Mutating a minibinder against a RidA family protein

The target is a RidA family protein from Actinomycetes.

Target sequence: MAGNDEAVTPPPAPAYRRINDLVLLSGQVGVDALWRVVGPDFEDEARQVFRNIATTLAEVDCTLADAVFVRTYLSDFAYFAAFNDVWRAVFGDSPPARTTVQAGLHPPFRIECEVVAAVPPGAAGSPGR

Starting minibinder: MIDKWVKQYIFKLEDKETGVKIKAVIFVLKNKKGEYYWELLANAKDKKESLFMGGEEKAKTLEEALKKALEGAFEFLKKVSKEKQ

Predicted complex (target, then binder):
């Protein structure tokens, strides 16, 4: 086991905070359940970010379809085209609003996302949203 | 190029005999050949256990992929329900 097997120390922050119908997620990064960055390809790390967003939103019975805004930080804009490919695959024709910027990320992350989601009134954990 | 995320499902499952509960997030994906497959992320909060699993078999329909993913979720539920030691 070599390369990306080292675990990252999680930050001392909750996964999300909710106020009324808004859910604000802490910055989501592309780690697995053992806090190891998924890779080596950027696309795999980026896909993992969206898996982690989805599982966090599921805690409040939301899906990715309930995301209304995604702020994405990329360590290098060389990843921008690959990020757009992942974005299109994840959201299809109904994406949230977005902002994408280059930023110095805590190593070894190449991508981090902030998400705001809106909880519809009476939303249950319904399949197939 | 990148496989499409077709649909996401959330299932809350419980083993009635033990009271153990899991939450399963299922993605159904579609490759370039039009074949469906799935990814499952399941968590048992009370057991502090999680599962990430992807199906190797491709399916012809979304419903077949979802059924296979749910079988995986039920297998995980059985496993964690037996781990009362």
């Amino acid at each position: 086991m070599a390369g990306n097997d080292e675990a990252v120390t999680p930050p001392p922050a909750p996964a999300y905070r909710r106020i009324n119908d808004l859910v604000l997620l802490s910055g989501q990064v592309g780690v697995d359940a053992l806090w190891r960055v998924v890779g080596p390809d950027f696309e795999d790390e980026a896909r993992q970010v969206f898996r982690n967003i989805a599982t966090t939103l599921a805690e409040v019975d939301c899906t990715l379809a309930d995301a209304v805004f995604v702020r994405t930080y990329l360590s290098d804009f060389a990843y921008f085209a690959a990020f757009n490919d992942v974005w299109r695959a994840v959201f299809g024709d109904s994406p949230p609003a977005r902002t994408t910027v280059q930023a110095g990320l805590h190593p070894p992350f190449r991508i981090e996302c902030e998400v705001v989601a809106a909880v519809p009134p009476g939303a249950a954990g319904s399949p197939g949203r | 190029m990148i496989d499409k995320w077709v649909k996401q499902y959330i299932f809350k499952l419980e083993d009635k005999e033990t009271g153990v509960k899991i939450k399963a997030v299922i993605f159904v994906l579609k490759n370039k050949k039009g074949e469906y497959y799935w990814e499952l992320l399941a968590n048992a909060k009370d057991k502090k256990e999680s599962l990430f699993m992807g199906g190797e078999e491709k399916a012809k329909t979304l419903e077949e992929a979802l059924k296979k993913a749910l079988e995986g979720a039920f297998e995980f539920l059985k496993k964690v329900s037996k781990e009362k030691q």

All structures and binding outcomes here are computed predictions, not measurements.

Q: What does I2L+L41Q+N43I+E49R do to the starting binder?

A: Predicted binding is stronger, and this becomes the baseline. In the binder's first loop, L2 keeps isoleucine's contacts with target D85 and V86 and trades A89 for E43. On strand 3, L41 lay against target R51 and T55, whereas polar Q41 hydrogen-bonds to the T55 side chain. Binder I43 only grazes that threonine, and R49 finds no lasting partner. The hydrogen bond may help, but no mutation is isolated.

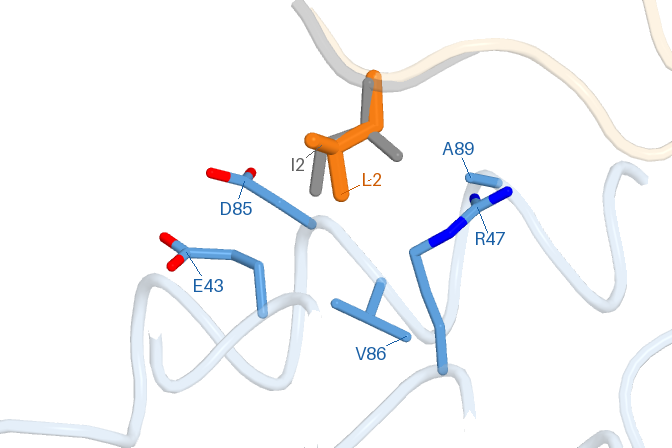
I2L near target E43, R47, D85, V86 and A89, with the old side chain gray, the new one orange and target residues blue. The close-ups each come from a single predicted structure, whose polar contacts are dashed; the text follows the consensus of the predictions, so the two can differ.

Q: How does D3E+K23Y+L29D fare?

A: Much weaker binding is predicted, with no reliable placement of the binder, so the baseline stays. K23, on binder strand 2, had a salt bridge with target D61 and a hydrogen bond to the backbone of A58. Tyrosine lacks the charge for that bridge, a plausible cause. Binder D3 and L29 had only faint contacts around target R47.

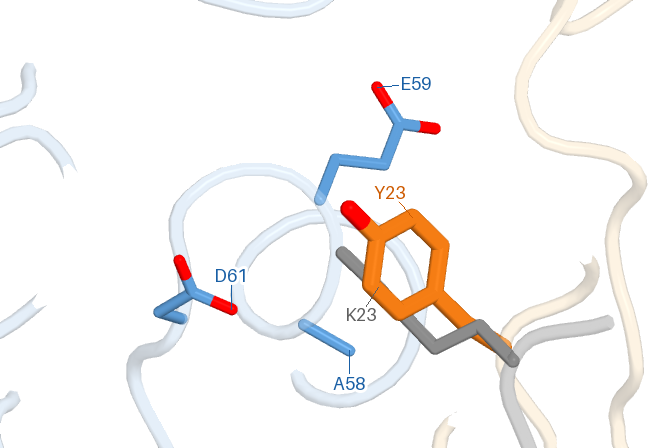
K23Y beside target A58, E59 and D61.

Q: What about L2Y+D3L+K23N+L29I?

A: Predicted binding again falls far below the baseline, and the complex cannot be modelled with confidence. Binder N23 is too short and neutral to stand in for lysine at target D61, though the changes to the first loop could matter as well.

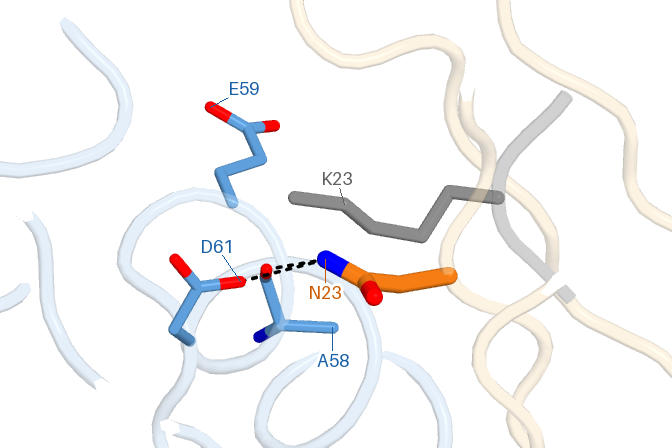
K23N with target A58, E59 and D61.

Q: What happens with S50L alone?

A: Predicted binding is about the same, and the mutation is not kept. Serine in this binder loop had no regular partner. Leucine brushes target A33, which binder F52 now also meets, apparently to little effect.

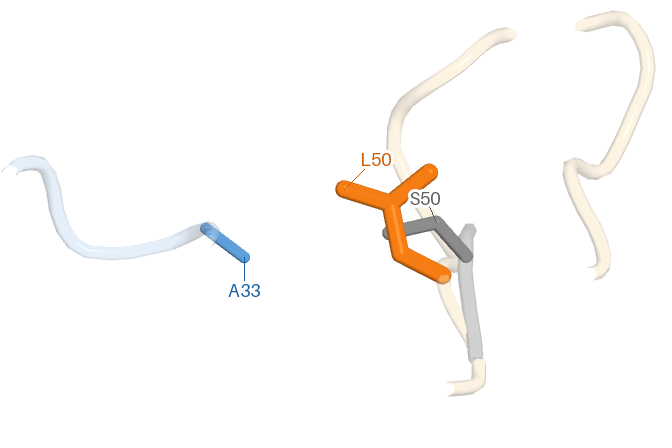
S50L next to target A33.

Q: How does the first loop take L2Y+D3F?

A: Binding is predicted to be weaker, so both are dropped. Binder L2 touched target E43, D85 and V86, while Y2 holds only D85. Binder F3 still skims target A89 but loses aspartate's light contact with R47. Aromatic rings may fit poorly against these target helices.

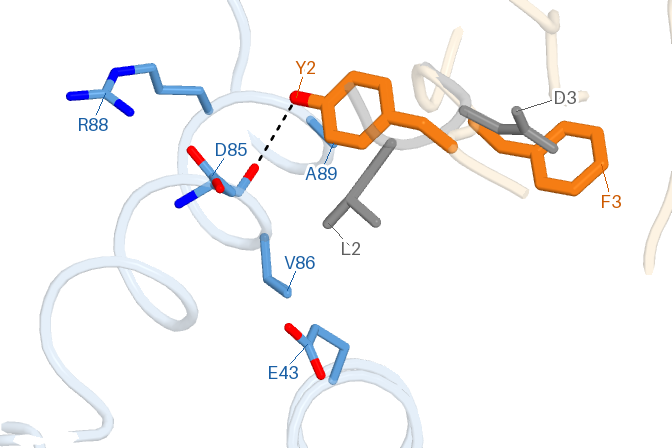
L2Y+D3F with target E43, D85, V86, R88 and A89.

Q: And S50L+F76L?

A: The pair gives stronger predicted binding and is carried forward. Binder L50 again just brushes target A33, and I43 settles against target T55. Since S50L alone was neutral, the gain points to F76L or the combination. Position 76, in the binder's helix, has no persistent target contact with either side chain, so its effect is probably indirect.

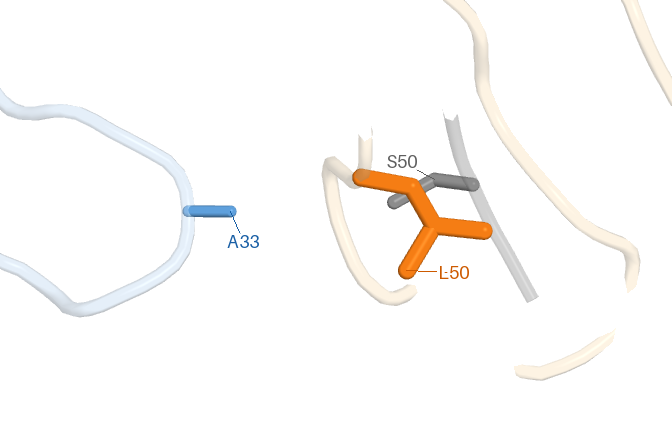
S50L and target A33.

Q: What does D3V do by itself?

A: It weakens predicted binding and is set aside. Valine keeps a faint touch on target A89 but loses the one on R47, and the salt bridge from binder E39 to that arginine also goes. Even a lightly touching aspartate seems useful here, perhaps by offering negative charge or holding the loop's shape.

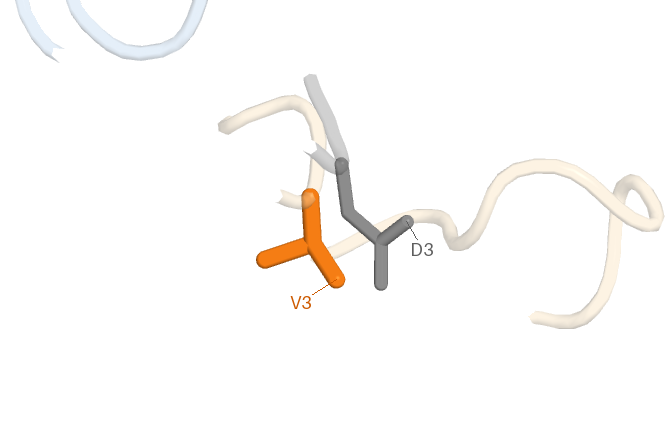
D3V, with no target residue close enough to draw.

Q: Where does L29V+L51D+F74E lead?

A: To stronger predicted binding and a new baseline. Binder V29 grazes target R47 as leucine did. Loop residue L51 had no partner, but D51 meets target A33 and hydrogen-bonds to its backbone, despite the like charge of nearby D32. In the binder's helix, E74 forms a salt bridge with target R129, where phenylalanine made no lasting contact.

Binder D3's backbone also gains a hydrogen bond to target R47, while binder K23 and R49 bond to the backbones of target E59 and V31, respectively. These polar links may explain the gain, which belongs to the whole set.

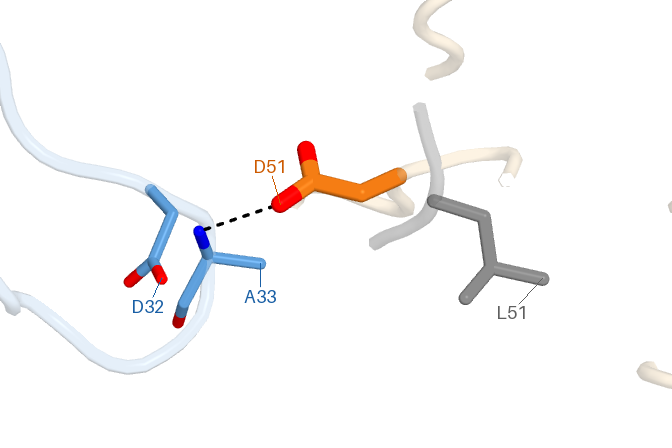
L51D beside target D32 and A33.

Q: What is the effect of Q8V?

A: Predicted binding hardly moves, and the baseline keeps Q8. On binder strand 1, glutamine rests against target T63 and hydrogen-bonds to the backbone of L64, while valine only skims R129. Either those contacts are worth little, or a regained contact between binder V25 and target T55 compensates.

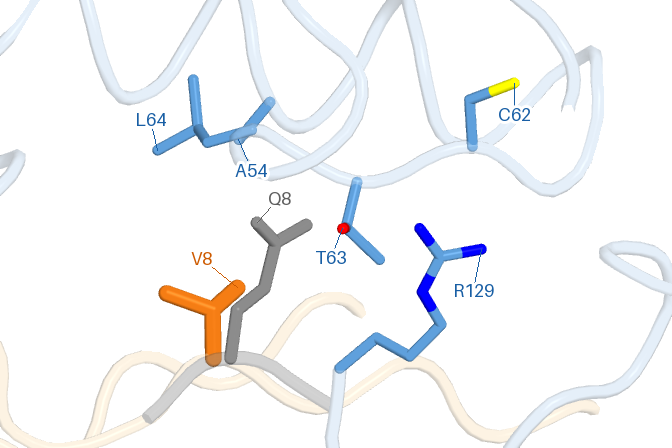
Q8V with target A54, C62, T63, L64 and R129.

Q: How about I26V+A69G?

A: Predicted binding strengthens, and both join the baseline. Neither position, on binder strand 2 and in the helix, holds a target contact before or after. Yet binder V25 now sits against target A54 and T55, and Q41 against T55, while L2 loses target E43 and R49 its bonds to the target backbone. The smaller side chains may let the sheet seat differently.

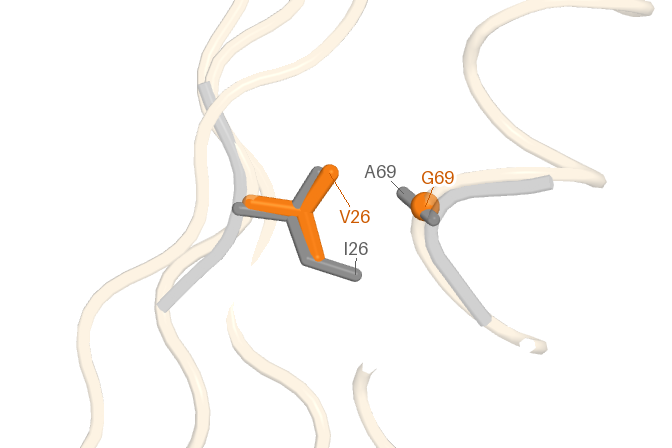
I26V+A69G, with no target residue near enough to show.

Q: What comes of D3M+V29I+A42D+D51Y?

A: Predicted binding is much weaker, so none is kept. Binder M3 lacks D3's backbone hydrogen bond to target R47, I29 loses valine's touch on that arginine, and E39's salt bridge to it disappears. Binder K23 and K47 lose contacts with target E59. Binder positions 42 and 51 just graze target T55 and A33, as before. The losses at target R47 echo D3V, though the other mutations may share the blame.

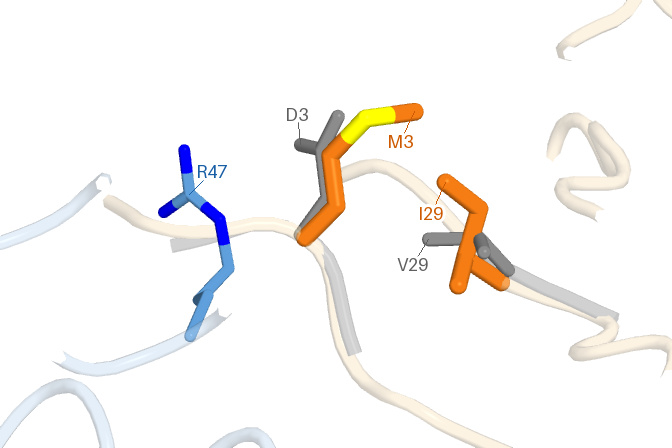
D3M+V29I near target R47.

Q: What does the binder make of L2V+V25F?

A: Its predicted binding drops sharply, no dependable complex emerges, and the baseline stands. Binder L2 lay against target D85 and V86, which valine may reach less well. Binder V25 fitted against target A54 and T55, where a phenyl ring could push the sheet off the helix. Either could be responsible.

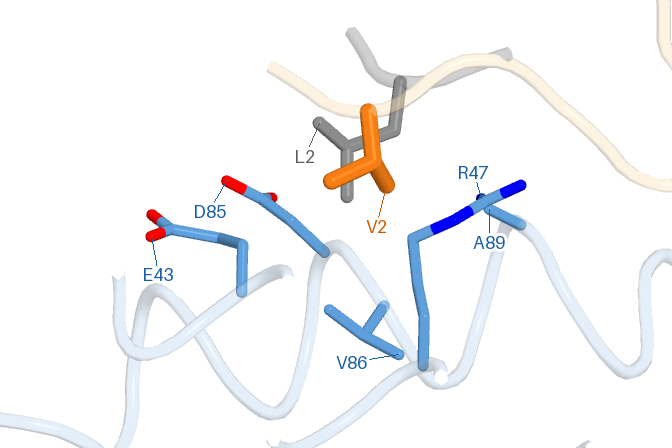
L2V among target E43, R47, D85, V86 and A89.

Q: What follows from G54K?

A: Stronger predicted binding, making this the baseline. Neither glycine nor lysine at this binder loop position keeps in touch with the target, so the contacts do not explain the gain.

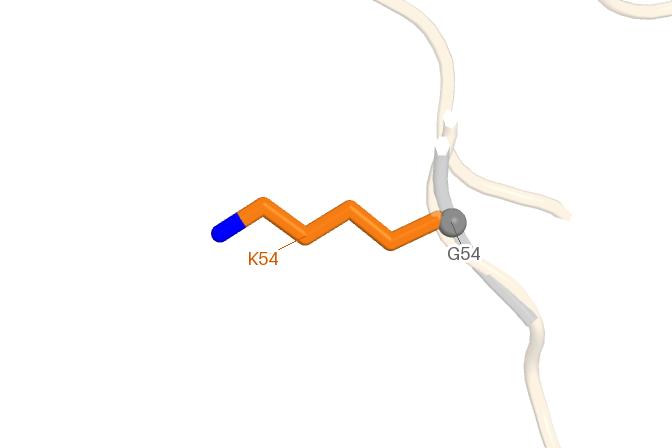
G54K, with no target residue within drawing range.

Q: How does D3L+F27H+Q41L+R49I compare?

A: It is far weaker in predicted binding and is discarded. By now binder Q41 hydrogen-bonds to target Q48, N52 and T55. Leucine keeps the packing against target R51 and T55 but cannot make those bonds. Binder I49 loses arginine's hydrogen bond to target N52, and L3 loses the backbone bond to target R47.

On strand 2, F27 covered target R51 and A54, whereas H27 merely brushes A54, and binder V25 comes away too. Both polar bonds and packing suffer, so the cause may be shared.

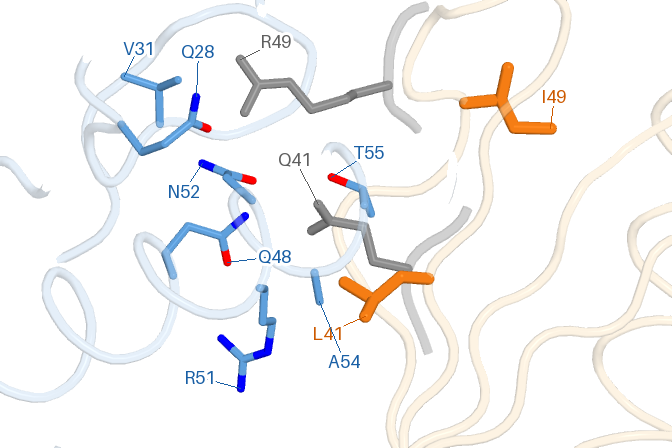
Q41L+R49I with target Q28, V31, Q48, R51, N52, A54 and T55.

Q: What changes with W5I+F52G?

A: Predicted binding weakens, leaving the baseline in place. W5, on binder strand 1, spreads across target R47, F50, R51, L64 and V90. Isoleucine retains only V90 and the backbone hydrogen bond to target A89. Binder G52 has no side chain to replace phenylalanine against target R51. Large rings seem to suit this patch, which includes the nonpolar stems of the arginines, though the two losses cannot be separated.

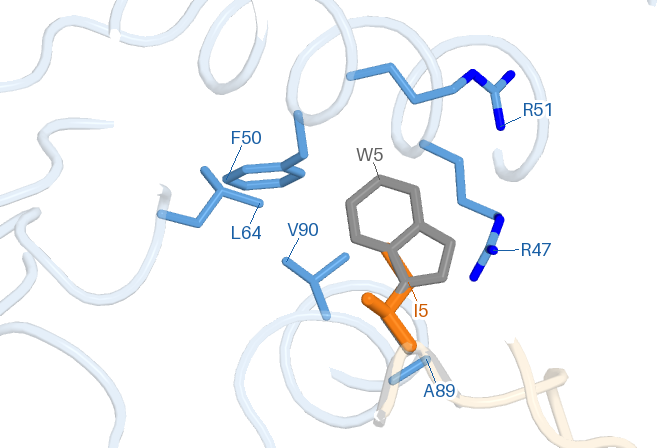
W5I against target R47, F50, R51, L64, A89 and V90.

Q: And Y9T?

A: Predicted binding is essentially unchanged, and Y9 stays. This strand 1 residue of the binder only skimmed target G128, so threonine gives up little by missing it.

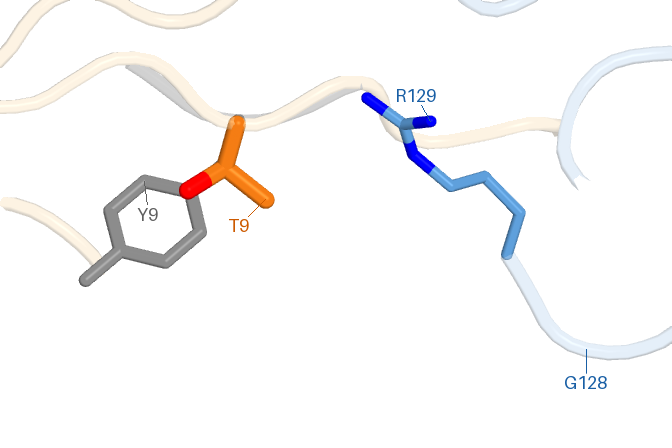
Y9T near target G128 and R129.

Q: What does L2I+K23E+F27H+F52L do?

A: Binding is predicted to be much weaker, and the set is rejected. Binder E23 replaces lysine's salt bridge to target D61 with a like-charge pairing and loses the hydrogen bonds to the backbones of target A58 and E59. Binder H27 again loses target R51. Meanwhile binder L52 still touches that arginine, and I2 adds target R47 and A89 to leucine's contacts. The charge reversal and the loss of F27 are the likelier causes.

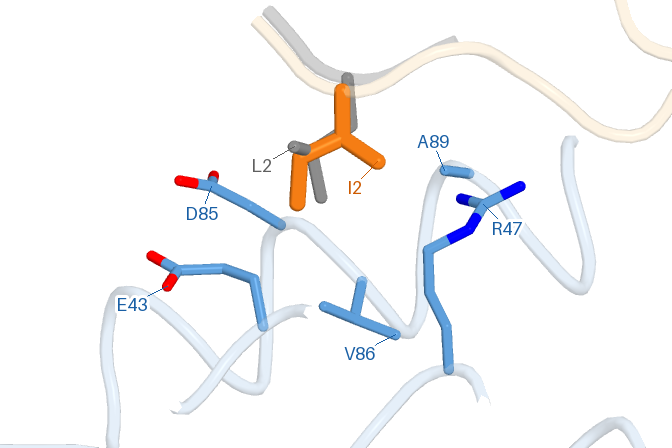
L2I with target E43, R47, D85, V86 and A89.

The best design is the baseline reached with G54K, with far stronger predicted binding than the start and a confidently modelled interface. It carries I2L+I26V+L29V+L41Q+N43I+E49R+S50L+L51D+G54K+A69G+F74E+F76L.

Final sequence: MLDKWVKQYIFKLEDKETGVKIKAVVFVVKNKKGEYYWELQAIAKDKKRLDFMKGEEKAKTLEEALKKGLEGAEELLKKVSKEKQ

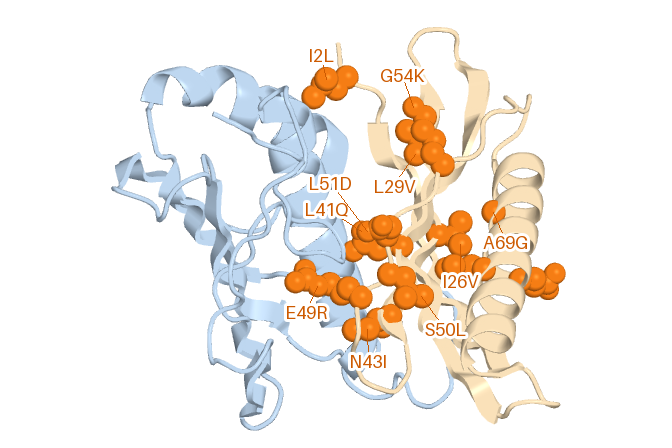
The final complex, with the target pale blue, the binder pale orange and side chains that differ from the start as orange spheres.

So what does this target want? The predictions favor a sheet laid across the target helix that bears R47, R51, A54 and T55. On the binder, that means large aromatics at W5, F27 and F52 around target R51, a compact V25 against target A54 and T55, and leucine at position 2 against target D85 and V86. Binder I10 adds packing at target A58, D61 and T63.

Around that packing, they favor matched polar groups: binder K12 and K23 for target D61, K47 for target E59, D3 and E39 near target R47 and R51, and the hydrogen-bonding Q41 and R49 around target N52. Many of these roles are inferred from grouped mutations or contacts alone.

The predictions argue against a hydrophobic residue at binder position 3 and, less directly, against replacing K23, shrinking W5 or F27, enlarging V25, or making positions 41 and 49 nonpolar. Binder positions 8, 9 and 50 each tolerate the substitution tried. Positions away from the interface also deserve attention, since G54K and I26V+A69G strengthen predicted binding without lasting target contacts of their own.